Fitting a nanobody to a PIN domain

A protein surface that mixes oily and charged side chains asks two things of a binder: cover the nonpolar parts snugly, and leave each charge with either water or a suitable partner. The target here, a PIN domain-containing protein from Rhizobiaceae, poses this problem with a patch of valine, leucine, proline and aromatic rings lying among arginines and acidic residues.

The target sequence is: MSLGYLLDTCVLSETSRRNPHPAVVRFIETAENLMLPIAVVMEFQMGITEISHKDPVRAVRLSAWYQRLSASGLPVIDTTKEVAEVWGVLAADPRLKNLFVANARAQRPRAGQDLHIAAVALVHRVAIATMNVKDFTLIDRFYPLPGIYNPMEDQWHARMEPLLIPGTQVA

The starting nanobody is: EVQLVESGGGVVQPGGSLRLSCVASRIIVEINGMAWYRQTPGNQRDWLATIYVRDLPLYADSVKGRFTVSRDNAKNTVYLQMNSLRPEDTALYYCRDDNNGYWGQGTLVTVSS

The two are predicted to dock like this:
């Protein structure tokens, strides 16, 4: 059984850049079982909508890129009842409060998207591919995730130790 | 280092029940990320269930509704209650601390008529 990867926004948005990082491009082109969480779809549309009034030419380009991504056949993982229930448990954990309550002063504030992505990963037992490992590492400390992988670095930030256990799937 | 010891395996008829226990050698203040797996000869270990903090359980589809994972922090023990057992549930059952990667030695469950 192949390891699945749940893609964070930053991994796919790297491919929209003029000179995307070669390691990220190689990961997208060669890795098996890539999946897109529905929260990342919301983030792409939010980003396009936000720039549409400031830079309409860039908004058109990003929208065209997003339309090509949508047509690519990449599976989108919807929020199921089970995912929503797990997401609710994570959001109610006071040790993860800063991930649920958006920091309005951050350049790119998130309103619980990391917790939703983590809930999908737990329910579906798939690794998270992200360059923003810090928030997922905090979640992993309390709710061990199947994996946290940074394709830009080619580095696992969780479950590297389980790869040495015979007969066990990567967690 | 933590040593995990499974117990409660045995022989049971189809439709029967068993309760497995996993005791850690060191007191864990709060049991979290403790999981059950099973393995048949020549196959990978299959994940069955994990218990997280705040009594959050997750289950593989193959055992939902029949198996229940639970914990007792006071006894430093994780349980797997297995109901409505079938011959295909015959396996060596392992407890694992998914946080730290420690495995128990396993307990054998045989479901046969």

Residues are numbered sequentially along each chain, without an antibody numbering scheme. Every structure and change in binding described here comes from computer prediction, with nothing measured in the lab.

At the start, the nanobody's second binding loop, CDR2, sets Tyr52, Val53, Leu56 and Leu58 against the nonpolar patch. CDR1 and CDR3 add hydrogen bonds to the target's backbone, while framework residues reach target Arg125 and Glu82. Each step mutates the working design, meaning the best one so far.

The first step combines Tyr52Arg, Arg54Lys and Leu58Ile in CDR2, and the variant is predicted to bind far more weakly than the starting design. Originally, Tyr52 lies against target Leu122, Tyr143 and Pro144, Arg54 against target Asp93, and Leu58 against target Leu122. The variant cannot be placed reliably on the target. Putting a charge where a ring covers nonpolar surface is a plausible cause, though the mutations cannot be separated.

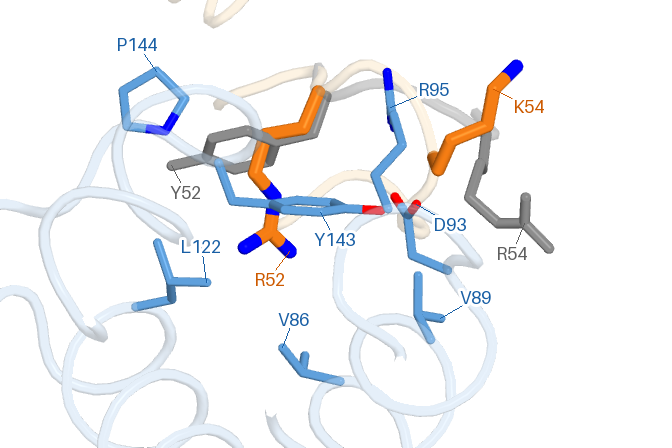
Arg54Lys and Tyr52Arg are overlaid on the earlier pose, with old side chains gray, new ones orange, and target residues, including Asp93, Leu122 and Tyr143, blue. Each close-up shows one of several predicted models, with close polar atoms joined by dashes; the discussion ignores those that don't recur across predictions.

Next come Asp55Asn and Pro57Lys, and predicted binding is stronger than that of the working design. Neither CDR2 position touches the target consistently, before or after, so contacts do not explain the gain. Removing a negative charge, adding a positive one or freeing the backbone from proline's ring could each act indirectly. Both mutations enter the working design.

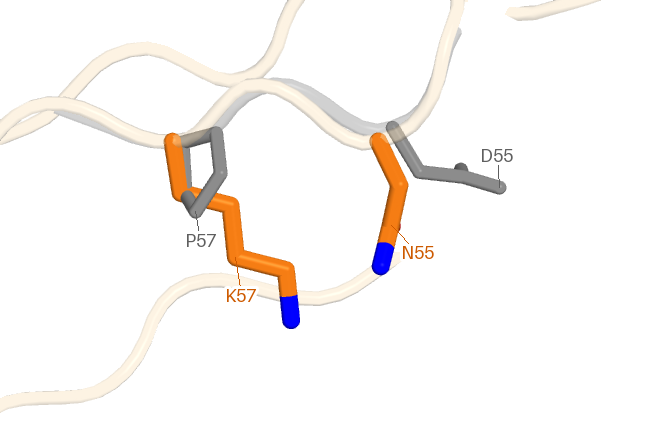
Asp55Asn and Pro57Lys are shown, with no target residue close enough to draw.

Computed binding after Tyr52Leu is far weaker. The tyrosine spans target Leu122, Tyr143 and Pro144, and with leucine no dependable binding arrangement emerges. Since leucine is also hydrophobic, this lone mutation suggests that the position needs something more, such as tyrosine's flat face, reach or hydroxyl.

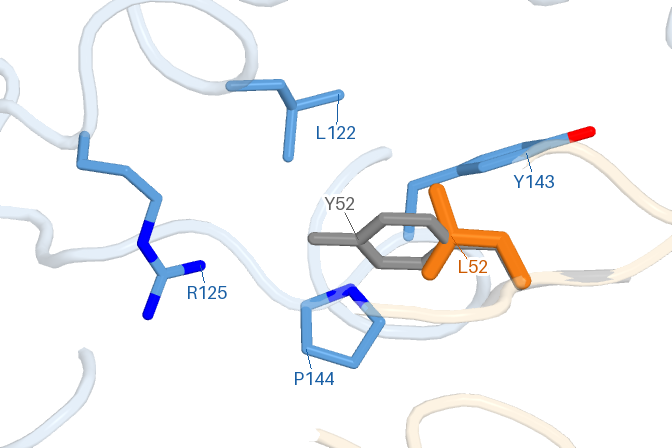
Tyr52Leu is overlaid on the earlier pose beside target Leu122, Arg125, Tyr143 and Pro144.

With Arg54Trp and Leu58Tyr, the variant is expected to bind much more weakly than the working design. Large rings replace the arginine beside target Asp93 and the leucine on target Leu122, and the nanobody's placement becomes uncertain. Lost charge complementarity, crowding or both may be responsible.

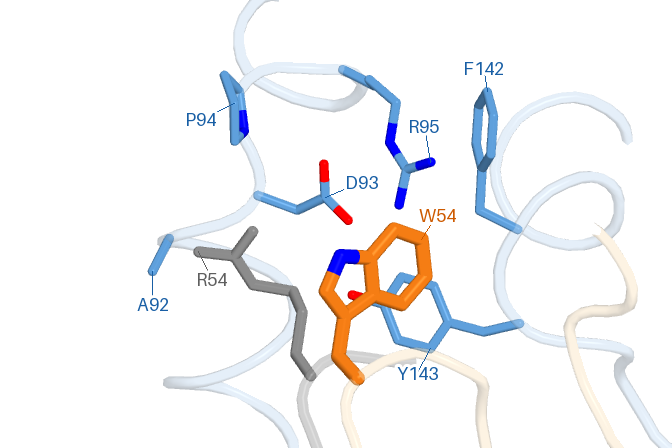
Arg54Trp is overlaid on the earlier pose near target Asp93, Pro94 and Arg95.

The next variant carries Arg54Gly alone, and its modelled binding is weaker than the working design's. Glycine has no side chain to continue the contact with target Asp93. The nanobody also shifts: its Tyr52 leaves target Leu122, and its Asp98 loses a backbone hydrogen bond to target Arg159. The arginine thus seems to help position the interface well beyond its own neighbors.

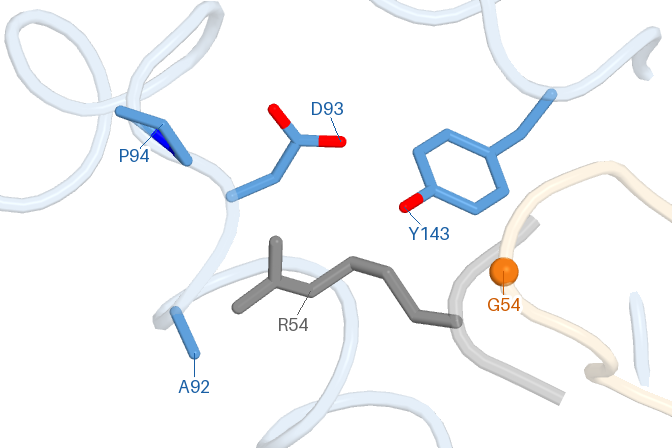
Arg54Gly is shown with target Ala92, Asp93, Pro94 and Tyr143.

Predicted binding after Gly33Tyr, in CDR1, is far weaker. The glycine only grazes target Pro144, and the tyrosine variant finds no convincing fit. A light contact need not mean spare room: a ring may crowd this spot, or the loop may rely on glycine's backbone flexibility.

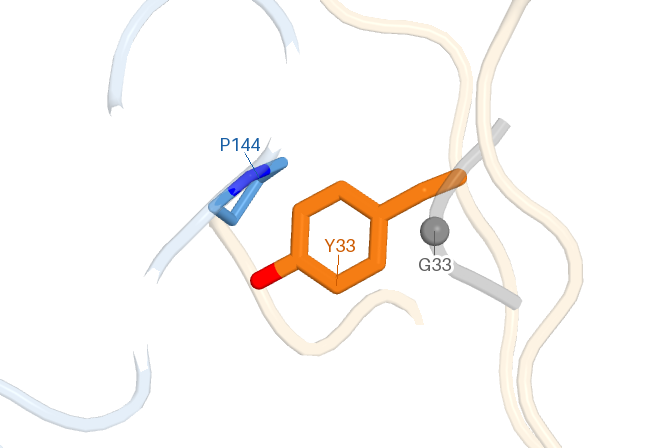
Gly33Tyr is shown next to target Pro144.

Pairing Leu56His in CDR2 with Asn99Arg in CDR3 gives a variant computed to bind far more weakly than the working design. Leu56 nestles among target Val86, Val89 and Tyr143, while Asn99 rests on target Pro144. The new contacts are too uncertain to read. Polar histidine probably suits that oily cluster poorly, although the long, charged arginine could also be at fault.

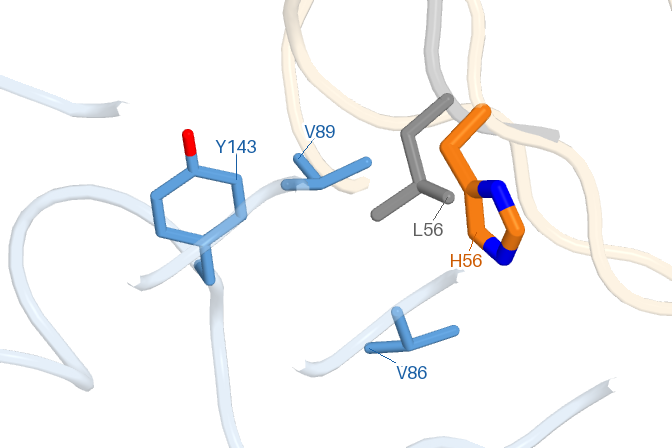
Leu56His is shown among target Val86, Val89 and Tyr143.

For Leu58Tyr with Asp98Tyr, expected binding falls far below that of the working design. Beforehand, Leu58 touches target Leu122, and Asp98 in CDR3 makes a salt bridge with target Arg125 as well as its backbone bond to target Arg159. No trustworthy complex results afterward. Tyrosine cannot keep the salt bridge, and added bulk at either position may matter too.

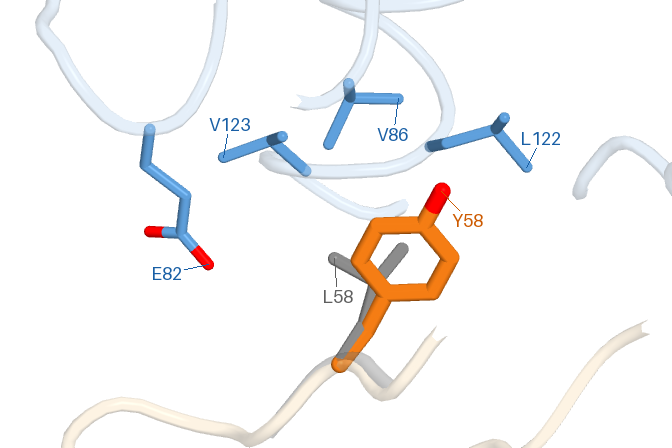
Leu58Tyr is overlaid on the earlier pose near target Glu82, Val86, Leu122 and Val123.

Modelled binding after Tyr52Phe, Leu56Ile and Leu58Phe is far weaker. The original side chains together cover target Val86, Val89, Leu122, Tyr143 and Pro144. All the replacements are hydrophobic, yet the variant has no well-defined position on the target. The patch seems sensitive to detail, whether the missing hydroxyl, the moved branch or the extra ring.

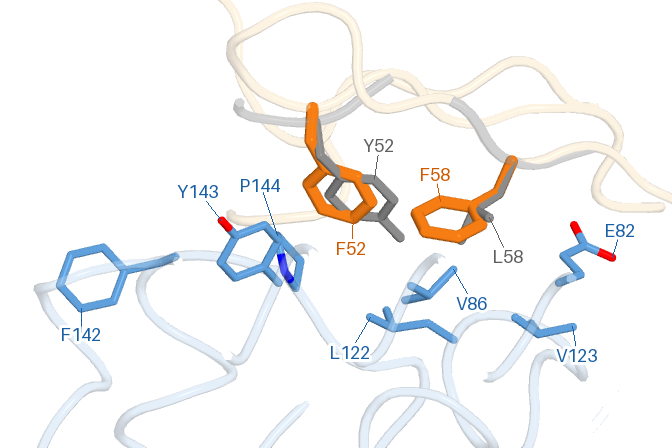
Tyr52Phe and Leu58Phe are overlaid on the earlier pose near target Val86, Leu122, Tyr143 and Pro144.

With Gly33Trp, Tyr52Leu and Arg54Ala, the nanobody is predicted to bind much more weakly than the working design. These add bulk near target Pro144, remove the ring lying on target Leu122 and Tyr143, and shorten the side chain reaching target Asp93. No reliable fit remains. Tyr52Leu is very damaging by itself, so this says little about the other two.

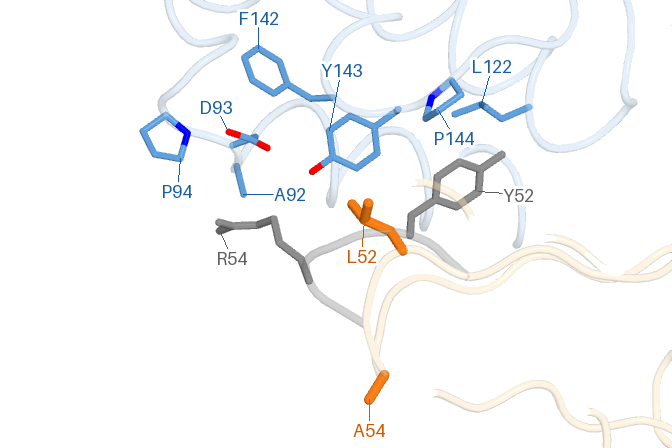
Tyr52Leu and Arg54Ala are overlaid on the earlier pose near target Asp93, Leu122 and Tyr143.

The next step brings Asn32Tyr, Val53Thr and Asn55Asp, and computed binding is stronger than the working design's. In CDR2, Thr53 keeps valine's contact with target Tyr143, adds one with target Phe142 and hydrogen bonds to target Arg95. Threonine has roughly valine's shape but carries a hydroxyl, which plausibly suits this border between rings and charge.

In CDR1, Tyr32 gives up asparagine's hydrogen bond to the backbone of target Phe142 and finds no steady replacement, while position 55 returns to aspartate, still without a lasting contact. In CDR3, Asp98 trades its salt bridge for contact with target Pro144, and Asn99 gains a hydrogen bond to the backbone of target Arg141. No single mutation can claim the gain, and all three are carried forward.

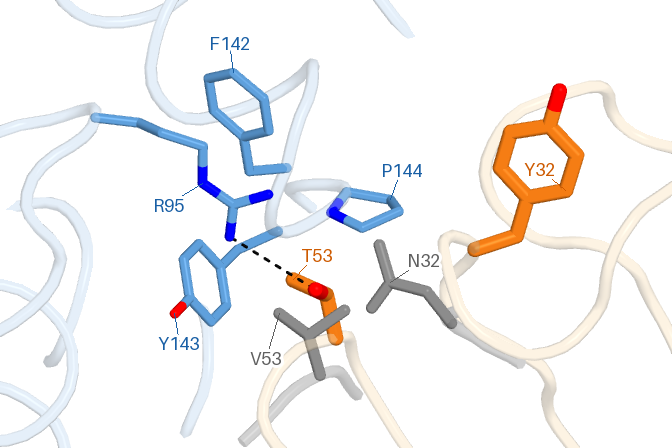
Val53Thr and Asn32Tyr are shown with target Arg95, Phe142, Tyr143 and Pro144.

Expected binding after Leu58Trp and Gly101Val is far weaker. Leu58 sits on target Leu122, Gly101 in CDR3 has no regular partner on the target, and the variant's placement is unresolved. Tryptophan may be too large for the leucine's space, but valine could also distort CDR3.

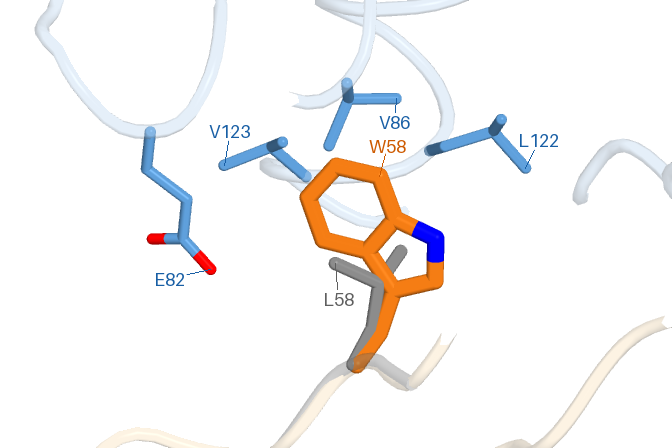
Leu58Trp is overlaid on the earlier pose near target Glu82, Val86, Leu122 and Val123.

Combining Ile28Thr in CDR1 with the reversions Thr53Val and Lys57Pro gives a variant modelled to bind far more weakly than the working design. Of these positions, only 53 steadily touches the target, and valine cannot keep its hydrogen bond to target Arg95. No clear complex emerges. Since the starting design accommodates both Val53 and Pro57, the effect probably also involves Thr28 or the presence of Tyr32.

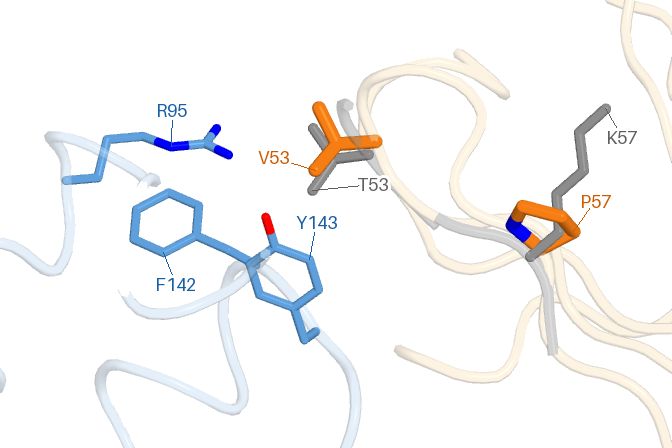
Thr53Val and Lys57Pro are overlaid on the earlier pose with target Arg95, Phe142 and Tyr143.

For Tyr52Val alone, predicted binding is much weaker than that of the working design. Valine is probably too short to bridge target Leu122, Tyr143 and Pro144 as tyrosine does, and the variant lacks a credible docking position.

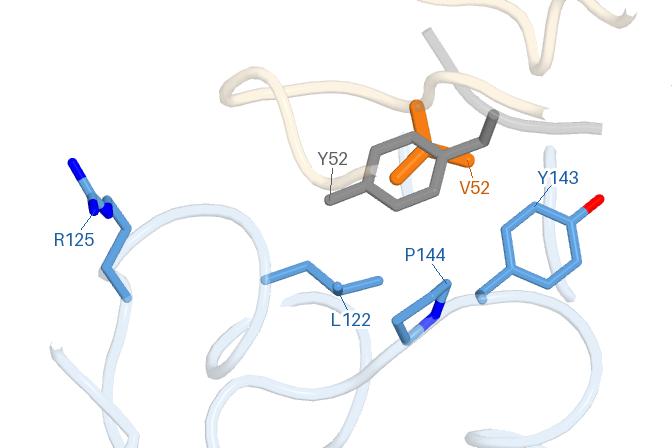
Tyr52Val is shown with target Leu122, Arg125, Tyr143 and Pro144.

Computed binding after Tyr52Leu, now made in the design carrying Tyr32 and Thr53, is again far weaker. The ring's fit against target Leu122, Tyr143 and Pro144 gives way to an uncertain arrangement. The intervening mutations apparently do not make tyrosine dispensable.

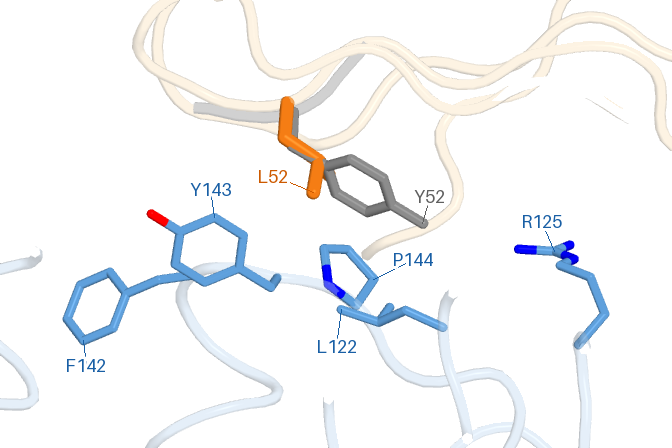
Tyr52Leu is overlaid on the earlier pose near target Leu122, Phe142, Tyr143 and Pro144.

With Val29His in CDR1, the variant is predicted to bind more tightly than the working design. Neither valine nor histidine holds a steady contact with the target, but the nanobody shifts and its Tyr32 settles against target Phe142. The benefit therefore looks indirect, perhaps through a loop adjustment that brings the rings together. The mutation is kept.

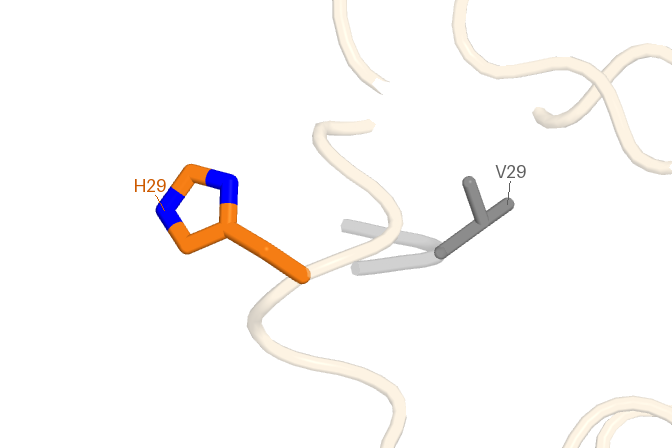
Val29His is shown with the old binder laid onto the new pose and no target residue near enough to draw.

The best design overall carries Val29His, Asn32Tyr, Val53Thr and Pro57Lys. Its interface is modelled with confidence, and its predicted binding is far stronger than at the start.

Its sequence is: EVQLVESGGGVVQPGGSLRLSCVASRIIHEIYGMAWYRQTPGNQRDWLATIYTRDLKLYADSVKGRFTVSRDNAKNTVYLQMNSLRPEDTALYYCRDDNNGYWGQGTLVTVSS

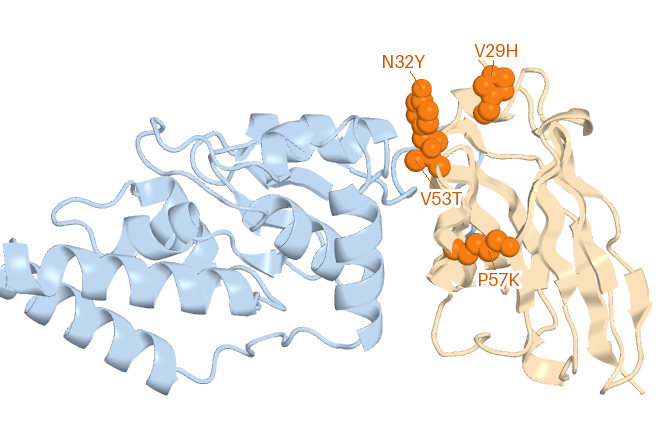
The whole final complex is shown with the target pale blue, the binder pale orange and the side chains that differ from the start as orange spheres.

For this target, the predictions favor a closely fitted CDR2 core. Binder position 52 prefers tyrosine, which covers target Leu122, Tyr143 and Pro144 and, in the final design, hydrogen bonds to target Arg125. Leucine serves at 56, against target Val86, Val89 and Tyr143, and at 58, against target Leu122, although their replacements appear only alongside other mutations.

Around that core, the predictions favor side chains matched to their neighbors: threonine at 53 between the target's Arg95 and aromatic rings, and arginine at 54, which ends in a salt bridge with target Asp93. Support comes from binder Tyr32 on target Phe142, binder Asp98 and Asn99 on target Pro144, and framework Trp47 and Lys64 on target Arg125 and Glu82, respectively. Loop positions without direct contacts, such as 29 and possibly 57, can help too.

The predictions argue most directly against smaller aliphatic residues at binder position 52, a bulky ring at 33 and removing the side chain at 54. More tentatively, they discourage aromatic rings at 58 and polar or charged replacements for the residues at 52 and 56 that cover the oily patch.